User: The target is peptide deformylase from Candidatus Magasanikbacteria, an enzyme that removes the formyl group from newly made proteins.

Target sequence: MARLPIITLPNPKLRNPSATVDPAALRTKTIQTLIADMIPTMYVSDGIGIAAPQVGHNVQICVVGKAALPKGKYAIDGIDPSQDLVLVNPTWEKTSRKTSWDTEGCLSVPKTYGKVKRFLHITVEALGRDGRTLSFDASHFFARVIQHEVDHLNGILFIDKAKDIYTVDKEEENQNENSTLTI

Starting minibinder sequence: MEEFDELYKDFKKFVFKQLKKVYPGKSDEEVEEMLDKHANEVKKLFEEGKVDEEEAIDLISEIANVI

Which site does the binder occupy?

Advisor: It is modelled across the target's loop around Asp46 and Ile48, the stretch from Ala67 to Tyr74, and a patch around His140 and Phe141. Its first and third helices and its C-terminal tail make most of the contacts. All structures and outcomes here are computed, with each verdict coming from a prediction and none from an experiment.

User: Does the binder mutation Asp10Leu leave binding unchanged?

Advisor: No, predicted binding drops sharply. Asp10, in the first helix, only grazes the target's Ala67, yet with leucine the binder has no reliable placement. This edge of the interface may favor a polar side chain, but so slight a contact does not explain the loss.

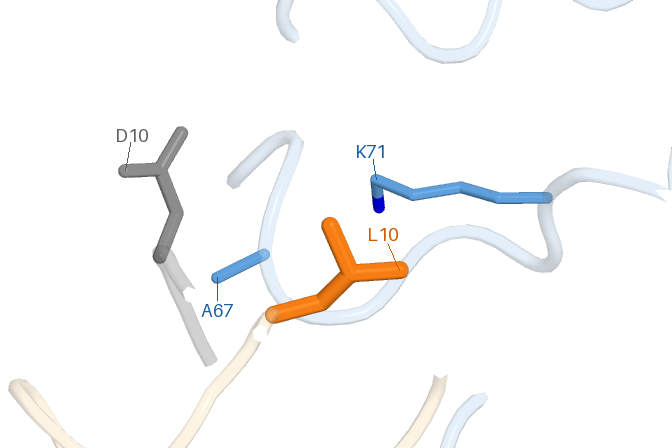
Asp10Leu beside target Ala67 and Lys71, with the old side chain gray, the new one orange and target residues blue. Only one of the repeated predictions is pictured each time, with dashes for its possible hydrogen bonds; only those that persist from model to model count as bonds in the text.

User: After Lys17Arg and Asp52Ile, how well does this binder bind?

Advisor: Far less well than before, by prediction. Lys17 in the first helix forms a salt bridge with target Asp46, while the loop residue Asp52 brushes target Tyr74. The variant cannot be placed with confidence. Arginine keeps the charge but changes its geometry, and isoleucine makes a charged loop position hydrophobic; either could be responsible.

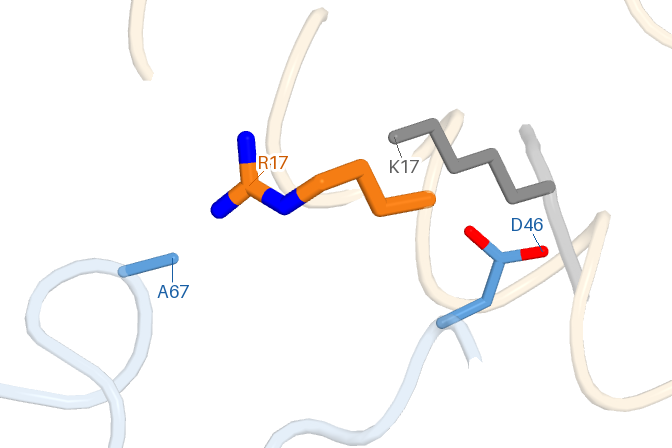
Lys17Arg laid onto the earlier design's pose, near target Asp46 and Ala67.

User: Would swapping the parent sequence for the variant with Glu53Gln and Glu54Thr improve the binder?

Advisor: Yes, a predicted improvement, and this becomes the parent sequence. Both positions lie in the third helix. Gln53 keeps the glutamate's contact with target Tyr74, and also rests against target Lys71 and hydrogen-bonds to its backbone. Thr54 retains target His140 but gives up Tyr74.

Elsewhere, binder Phe11, Glu55 and Ile57 gain contacts with target Ala67, His140 and Phe141, respectively, while binder Tyr8 loses its hydrogen bond to the Lys71 backbone. Neutral side chains may let the helix settle better, though neither mutation can be credited alone.

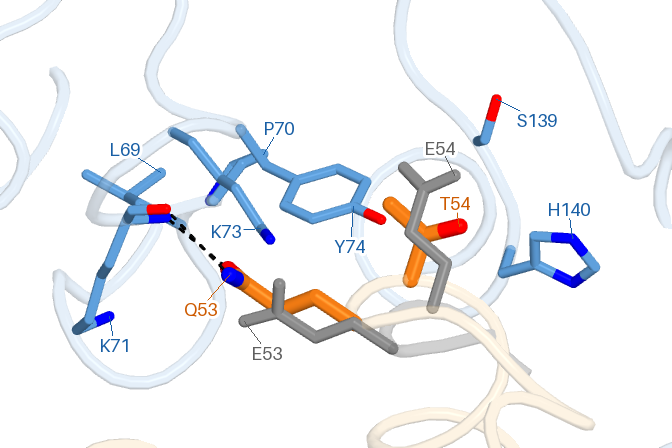
Glu53Gln and Glu54Thr with target Lys71, Tyr74, His140 and their neighbors.

User: Are Phe11Arg and Phe14Trp together likely to hurt the interaction?

Advisor: Yes, they are predicted to hurt it badly. From the first helix, Phe11 lies against target Ala67 and Phe141, and Phe14 against target Gly47 and Ile48. No dependable pose remains after the change. Burying a charge at 11 or fitting a larger ring at 14 could each disrupt this nonpolar packing.

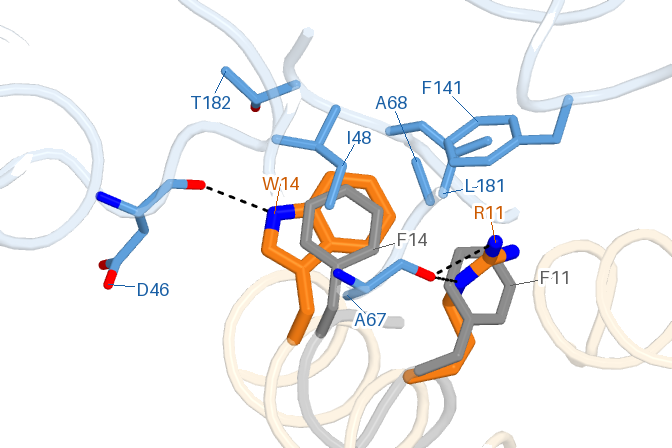
Phe11Arg and Phe14Trp among target residues including Ile48, Ala67 and Phe141.

User: Is the Ile57Leu variant an upgrade or a downgrade?

Advisor: A large predicted downgrade. Ile57 in the third helix sits against target Ala68 and Phe141, whereas the leucine variant finds no convincing fit. The two side chains share their size and hydrophobicity, which suggests that the position of the branch matters here.

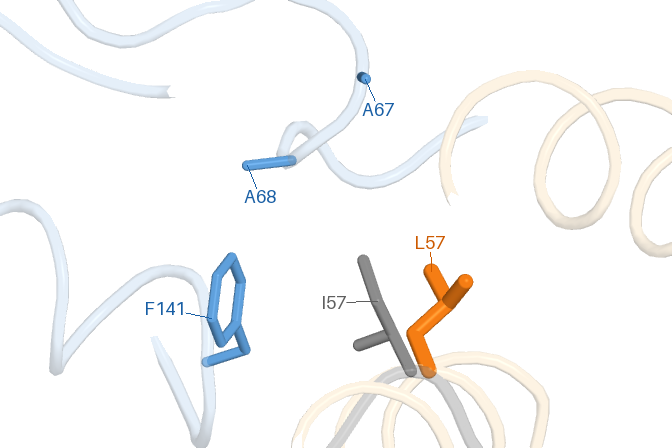
Ile57Leu overlaid on the earlier pose, with target Ala67, Ala68 and Phe141.

User: Do Phe11Trp and Gly25Asn damage the interface?

Advisor: Yes, modelled binding suffers greatly. Phe11 touches target Ala67 and Phe141, and the loop residue Gly25 has no lasting target contact; with both replaced, the pose is uncertain. Tryptophan may be too bulky despite being aromatic, or the loop may need glycine's flexibility.

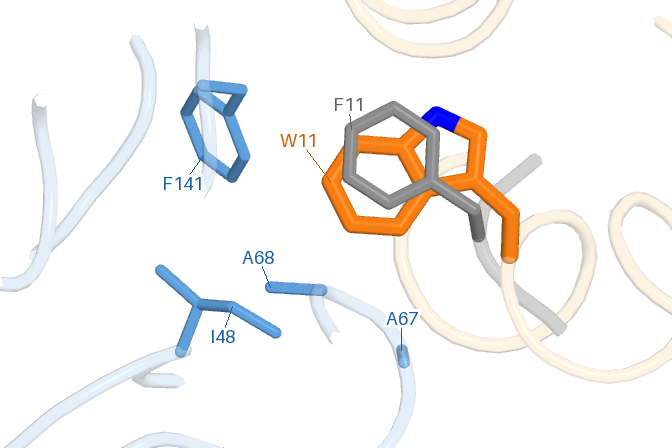
Phe11Trp with target Ile48, Ala67, Ala68 and Phe141.

User: Does Thr54Tyr leave binding unchanged?

Advisor: No, predicted binding goes up, and Tyr54 joins the parent sequence. Threonine reaches only target His140, while tyrosine also meets Pro70, Tyr74 and Ser139. Its broad ring plausibly helps by bridging two target loops. Binder Glu55 loses its contact with His140, and binder Val66 its backbone hydrogen bond to target Thr103, but a close approach of like charges between binder Asp58 and target Asp102 also disappears.

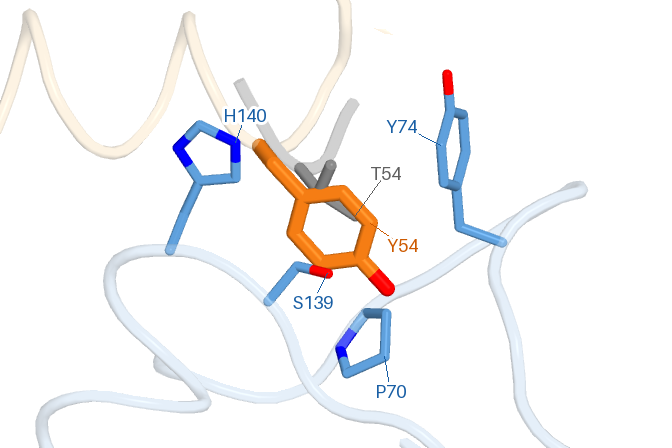
Thr54Tyr with target Pro70, Tyr74, Ser139 and His140.

User: After Phe14Tyr and Lys26Trp, how well does it bind?

Advisor: Less well than before, according to the prediction. Tyr14 meets target Gly47 and Ile48 just as phenylalanine does. In the binder's loop, Lys26 skims target Glu177, and Trp26 has no stable partner on the target. A hydroxyl near a nonpolar surface could be costly, as could the loop change, but the contacts do not settle it.

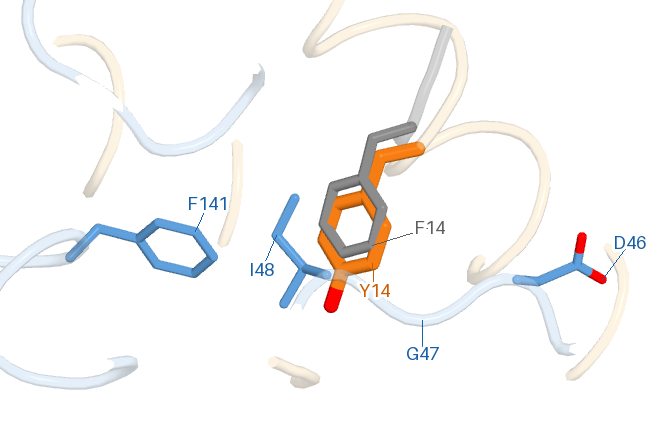
Phe14Tyr with target Asp46, Gly47, Ile48 and Phe141.

User: Would replacing the parent sequence with the Phe11Pro variant be an improvement?

Advisor: No, a major predicted setback. The ring that lies against target Ala67 and Phe141 is gone, and the binder cannot be positioned reliably. Proline also lacks the backbone amide hydrogen that a helix uses, so it probably distorts the first helix too.

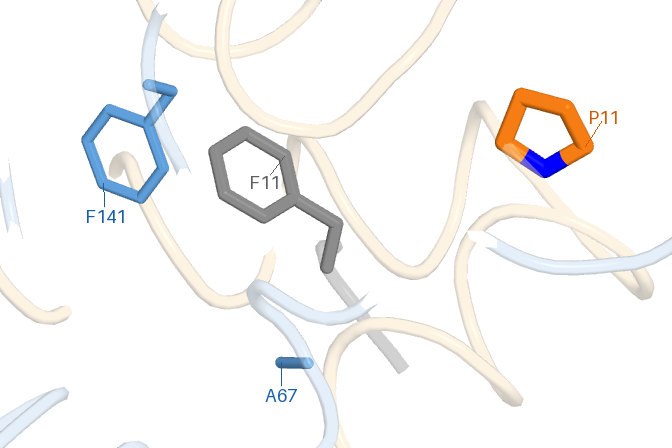
Phe11Pro superimposed on the earlier pose, beside target Ala67 and Phe141.

User: Are Asp58Asn and Ile63Leu likely to hurt the interaction?

Advisor: Yes, they are expected to weaken it. Both are in the third helix. Asp58 hydrogen-bonds to target His140 and the backbone of Phe141; Asn58 still touches His140 but makes neither bond. Position 63 has no regular target contact in either form.

Binder Tyr54 and Glu55 gain contacts with target Phe142 and His140, respectively, while binder Glu62 approaches the like-charged target Asp102. The lost hydrogen bonds are a plausible cause, since a carboxylate is a stronger acceptor than an amide, but Ile63Leu may contribute.

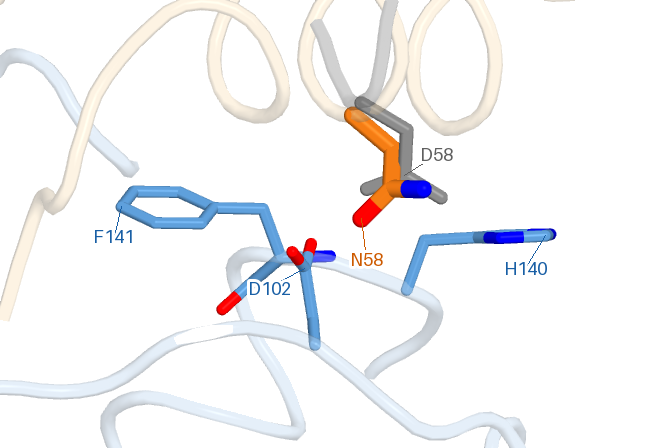
Asp58Asn with target Asp102, His140 and Phe141.

User: Is the Val22His variant an upgrade or a downgrade?

Advisor: Neither; it is predicted to be a sideways move. Val22, late in the first helix, makes no persistent target contact. Histidine reaches target Tyr113, but that extra contact brings no evident benefit, so the parent sequence keeps valine.

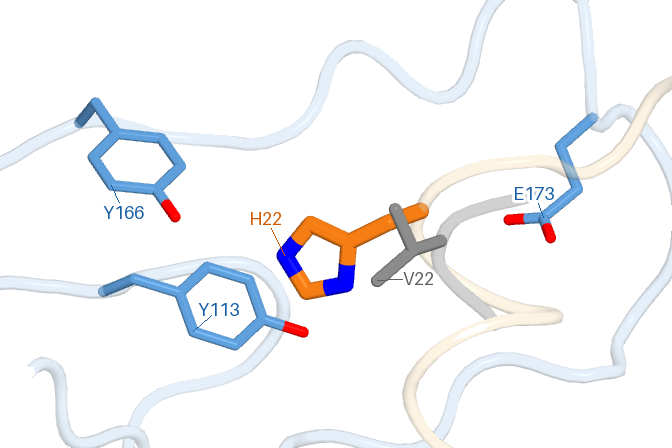
Val22His with target Tyr113, Tyr166 and Glu173.

User: Does Lys26Tyr damage the interface?

Advisor: Yes, computed binding suffers severely. Lysine's faint contact with target Glu177 gives way to equally faint ones with Asn176 and Ser179. The binder also shifts, and its Phe14 loses contact with target Gly47. The harm may therefore be indirect, with the loop affecting how the first helix sits.

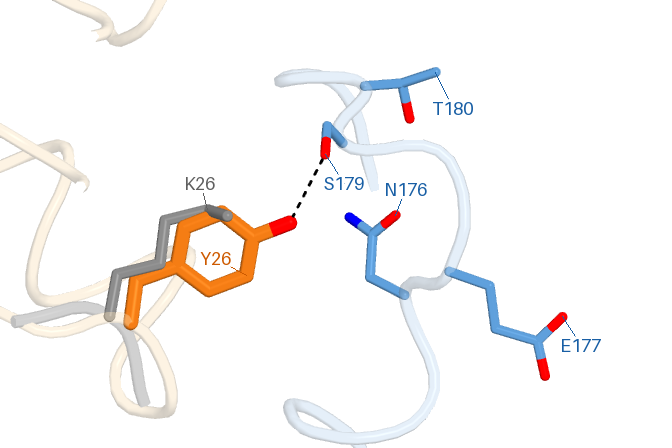
Lys26Tyr with target Asn176, Glu177, Ser179 and Thr180.

User: Does His38Asn leave binding unchanged?

Advisor: Yes, predicted binding is essentially unchanged. Neither side chain at this second-helix position holds a contact with the target, which fits the result. Binder Leu7 picks up a contact with target Lys71, but the mutation is not carried forward.

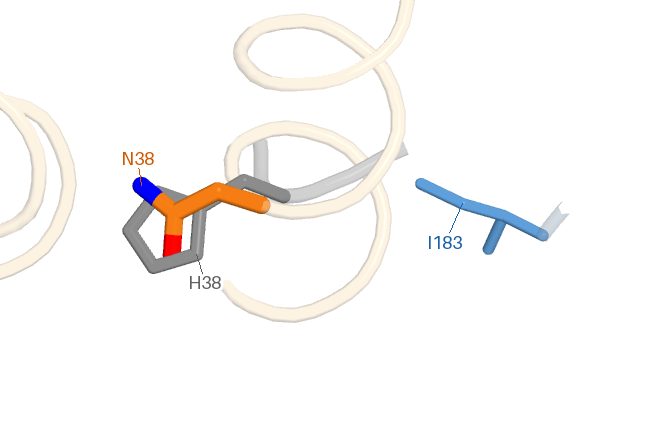
His38Asn with target Ile183.

User: After Tyr54Ser, how well does the binder bind?

Advisor: It is expected to bind far less well. Tyr54 spans target Pro70, Tyr74, Ser139 and His140, and with serine no trustworthy pose emerges. Serine offers a hydroxyl but little surface, suggesting that the ring's reach and packing are what count.

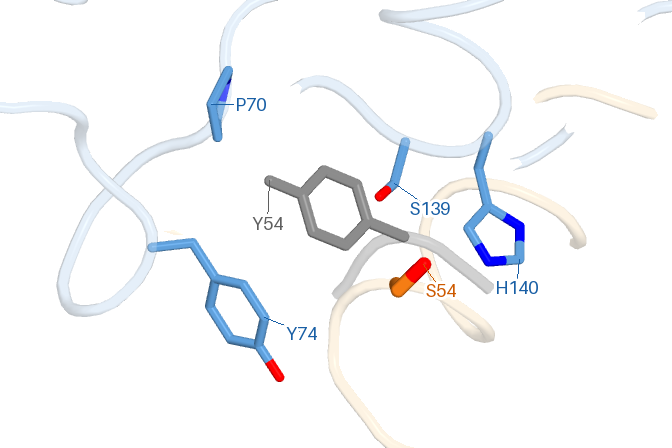
Tyr54Ser laid onto the earlier pose, with target Pro70, Tyr74, Ser139 and His140.

User: Would the variant with Phe14Tyr and Tyr54Leu improve on the parent sequence?

Advisor: No, it is a large setback in the prediction. Tyr14 preserves the contacts with target Gly47 and Ile48. Leu54 keeps target Tyr74 and His140 but misses Pro70 and Ser139, so hydrophobicity alone may not replace the flat ring. Phe14Tyr appears in both this and an earlier weaker variant, but never alone, so its share is unclear.

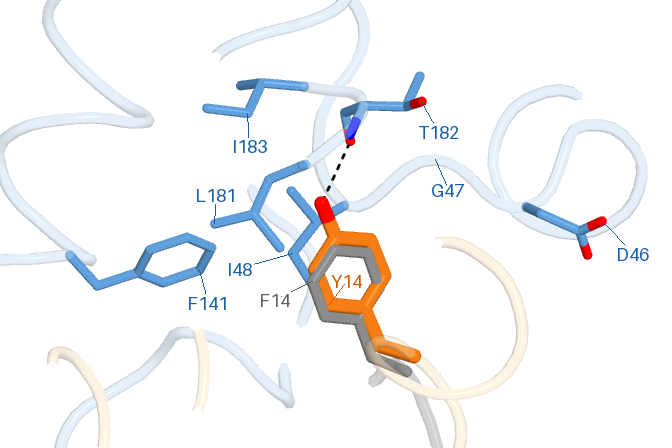
Phe14Tyr among target residues including Gly47, Ile48 and Phe141.

User: Is Ile67Asn likely to hurt the interaction?

Advisor: Yes, the predicted harm is large. Ile67, the binder's last residue, nestles against target Glu104, Phe141 and Arg144, and with asparagine the placement becomes unreliable. Isoleucine probably covers the ring and the hydrocarbon portions of the charged side chains, a role that suits a polar amide poorly.

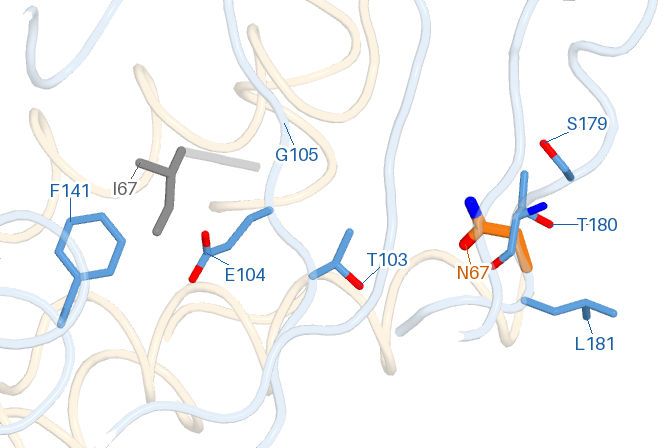
Ile67Asn overlaid on the earlier pose, with target residues including Thr103, Glu104, Gly105 and Phe141.

User: Is the Val22Leu variant an upgrade or a downgrade?

Advisor: A predicted upgrade, and Leu22 enters the parent sequence. Where valine has no lasting target contact, leucine just grazes target Val168. The pose shifts, and binder Glu2 now meets target Gly72 and Lys73, hydrogen-bonding to the latter's backbone. Leucine favors helices more than valine or histidine does and may help seat the first helix, though its own slight contact hardly explains the gain.

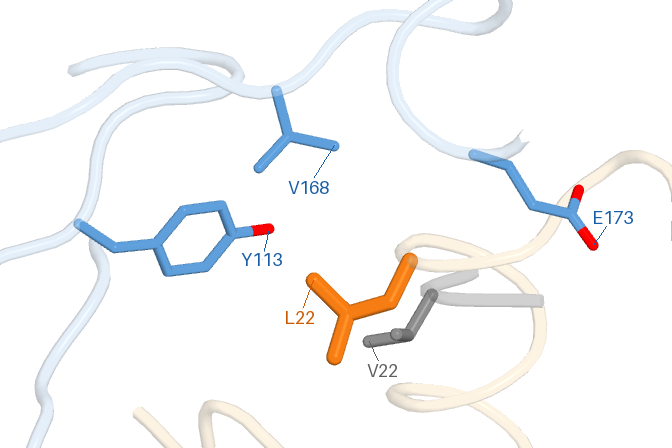
Val22Leu with target Tyr113, Val168 and Glu173.

User: Which variant is best overall?

Advisor: The one carrying Val22Leu, Glu53Gln and Glu54Tyr relative to the start. It is predicted to bind far better than the starting design, and its interface is modelled with confidence.

Final sequence: MEEFDELYKDFKKFVFKQLKKLYPGKSDEEVEEMLDKHANEVKKLFEEGKVDQYEAIDLISEIANVI

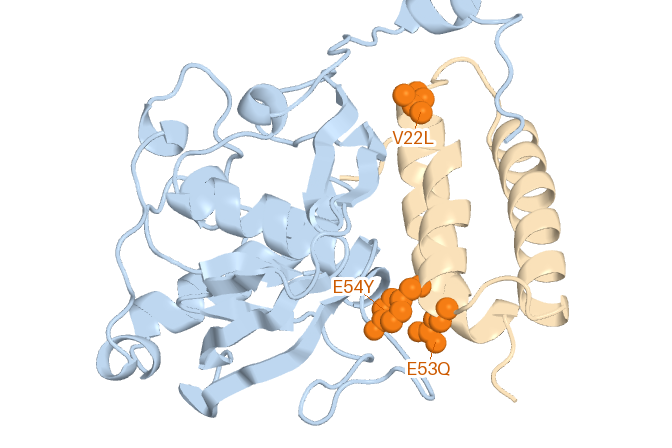
The whole final complex, with the target pale blue, the binder pale orange and side chains that differ from the start as orange spheres.

User: What does this target want from a binder?

Advisor: The predictions favor closely fitted hydrophobic side chains on and around target Phe141: phenylalanine at binder position 11 and isoleucine at 57 and 67, with binder Phe14 covering target Gly47 and Ile48. They also favor tyrosine at 54, reaching from target Pro70 and Tyr74 to His140, and leucine at 22, whose benefit seems indirect.

Polar contacts surround this packing. Binder Lys17 pairs with target Asp46, binder Gln53 bonds to the backbone of target Lys71, and binder Asp58 to target His140 and the Phe141 backbone. The preferences at these positions and at 14 are less certain, because they come from paired mutations.

The predictions argue against proline at 11, a small side chain at 54, a polar one at 67, leucine at 10 and tyrosine at 26. Even a conservative swap, such as leucine at 57, can carry a large predicted cost.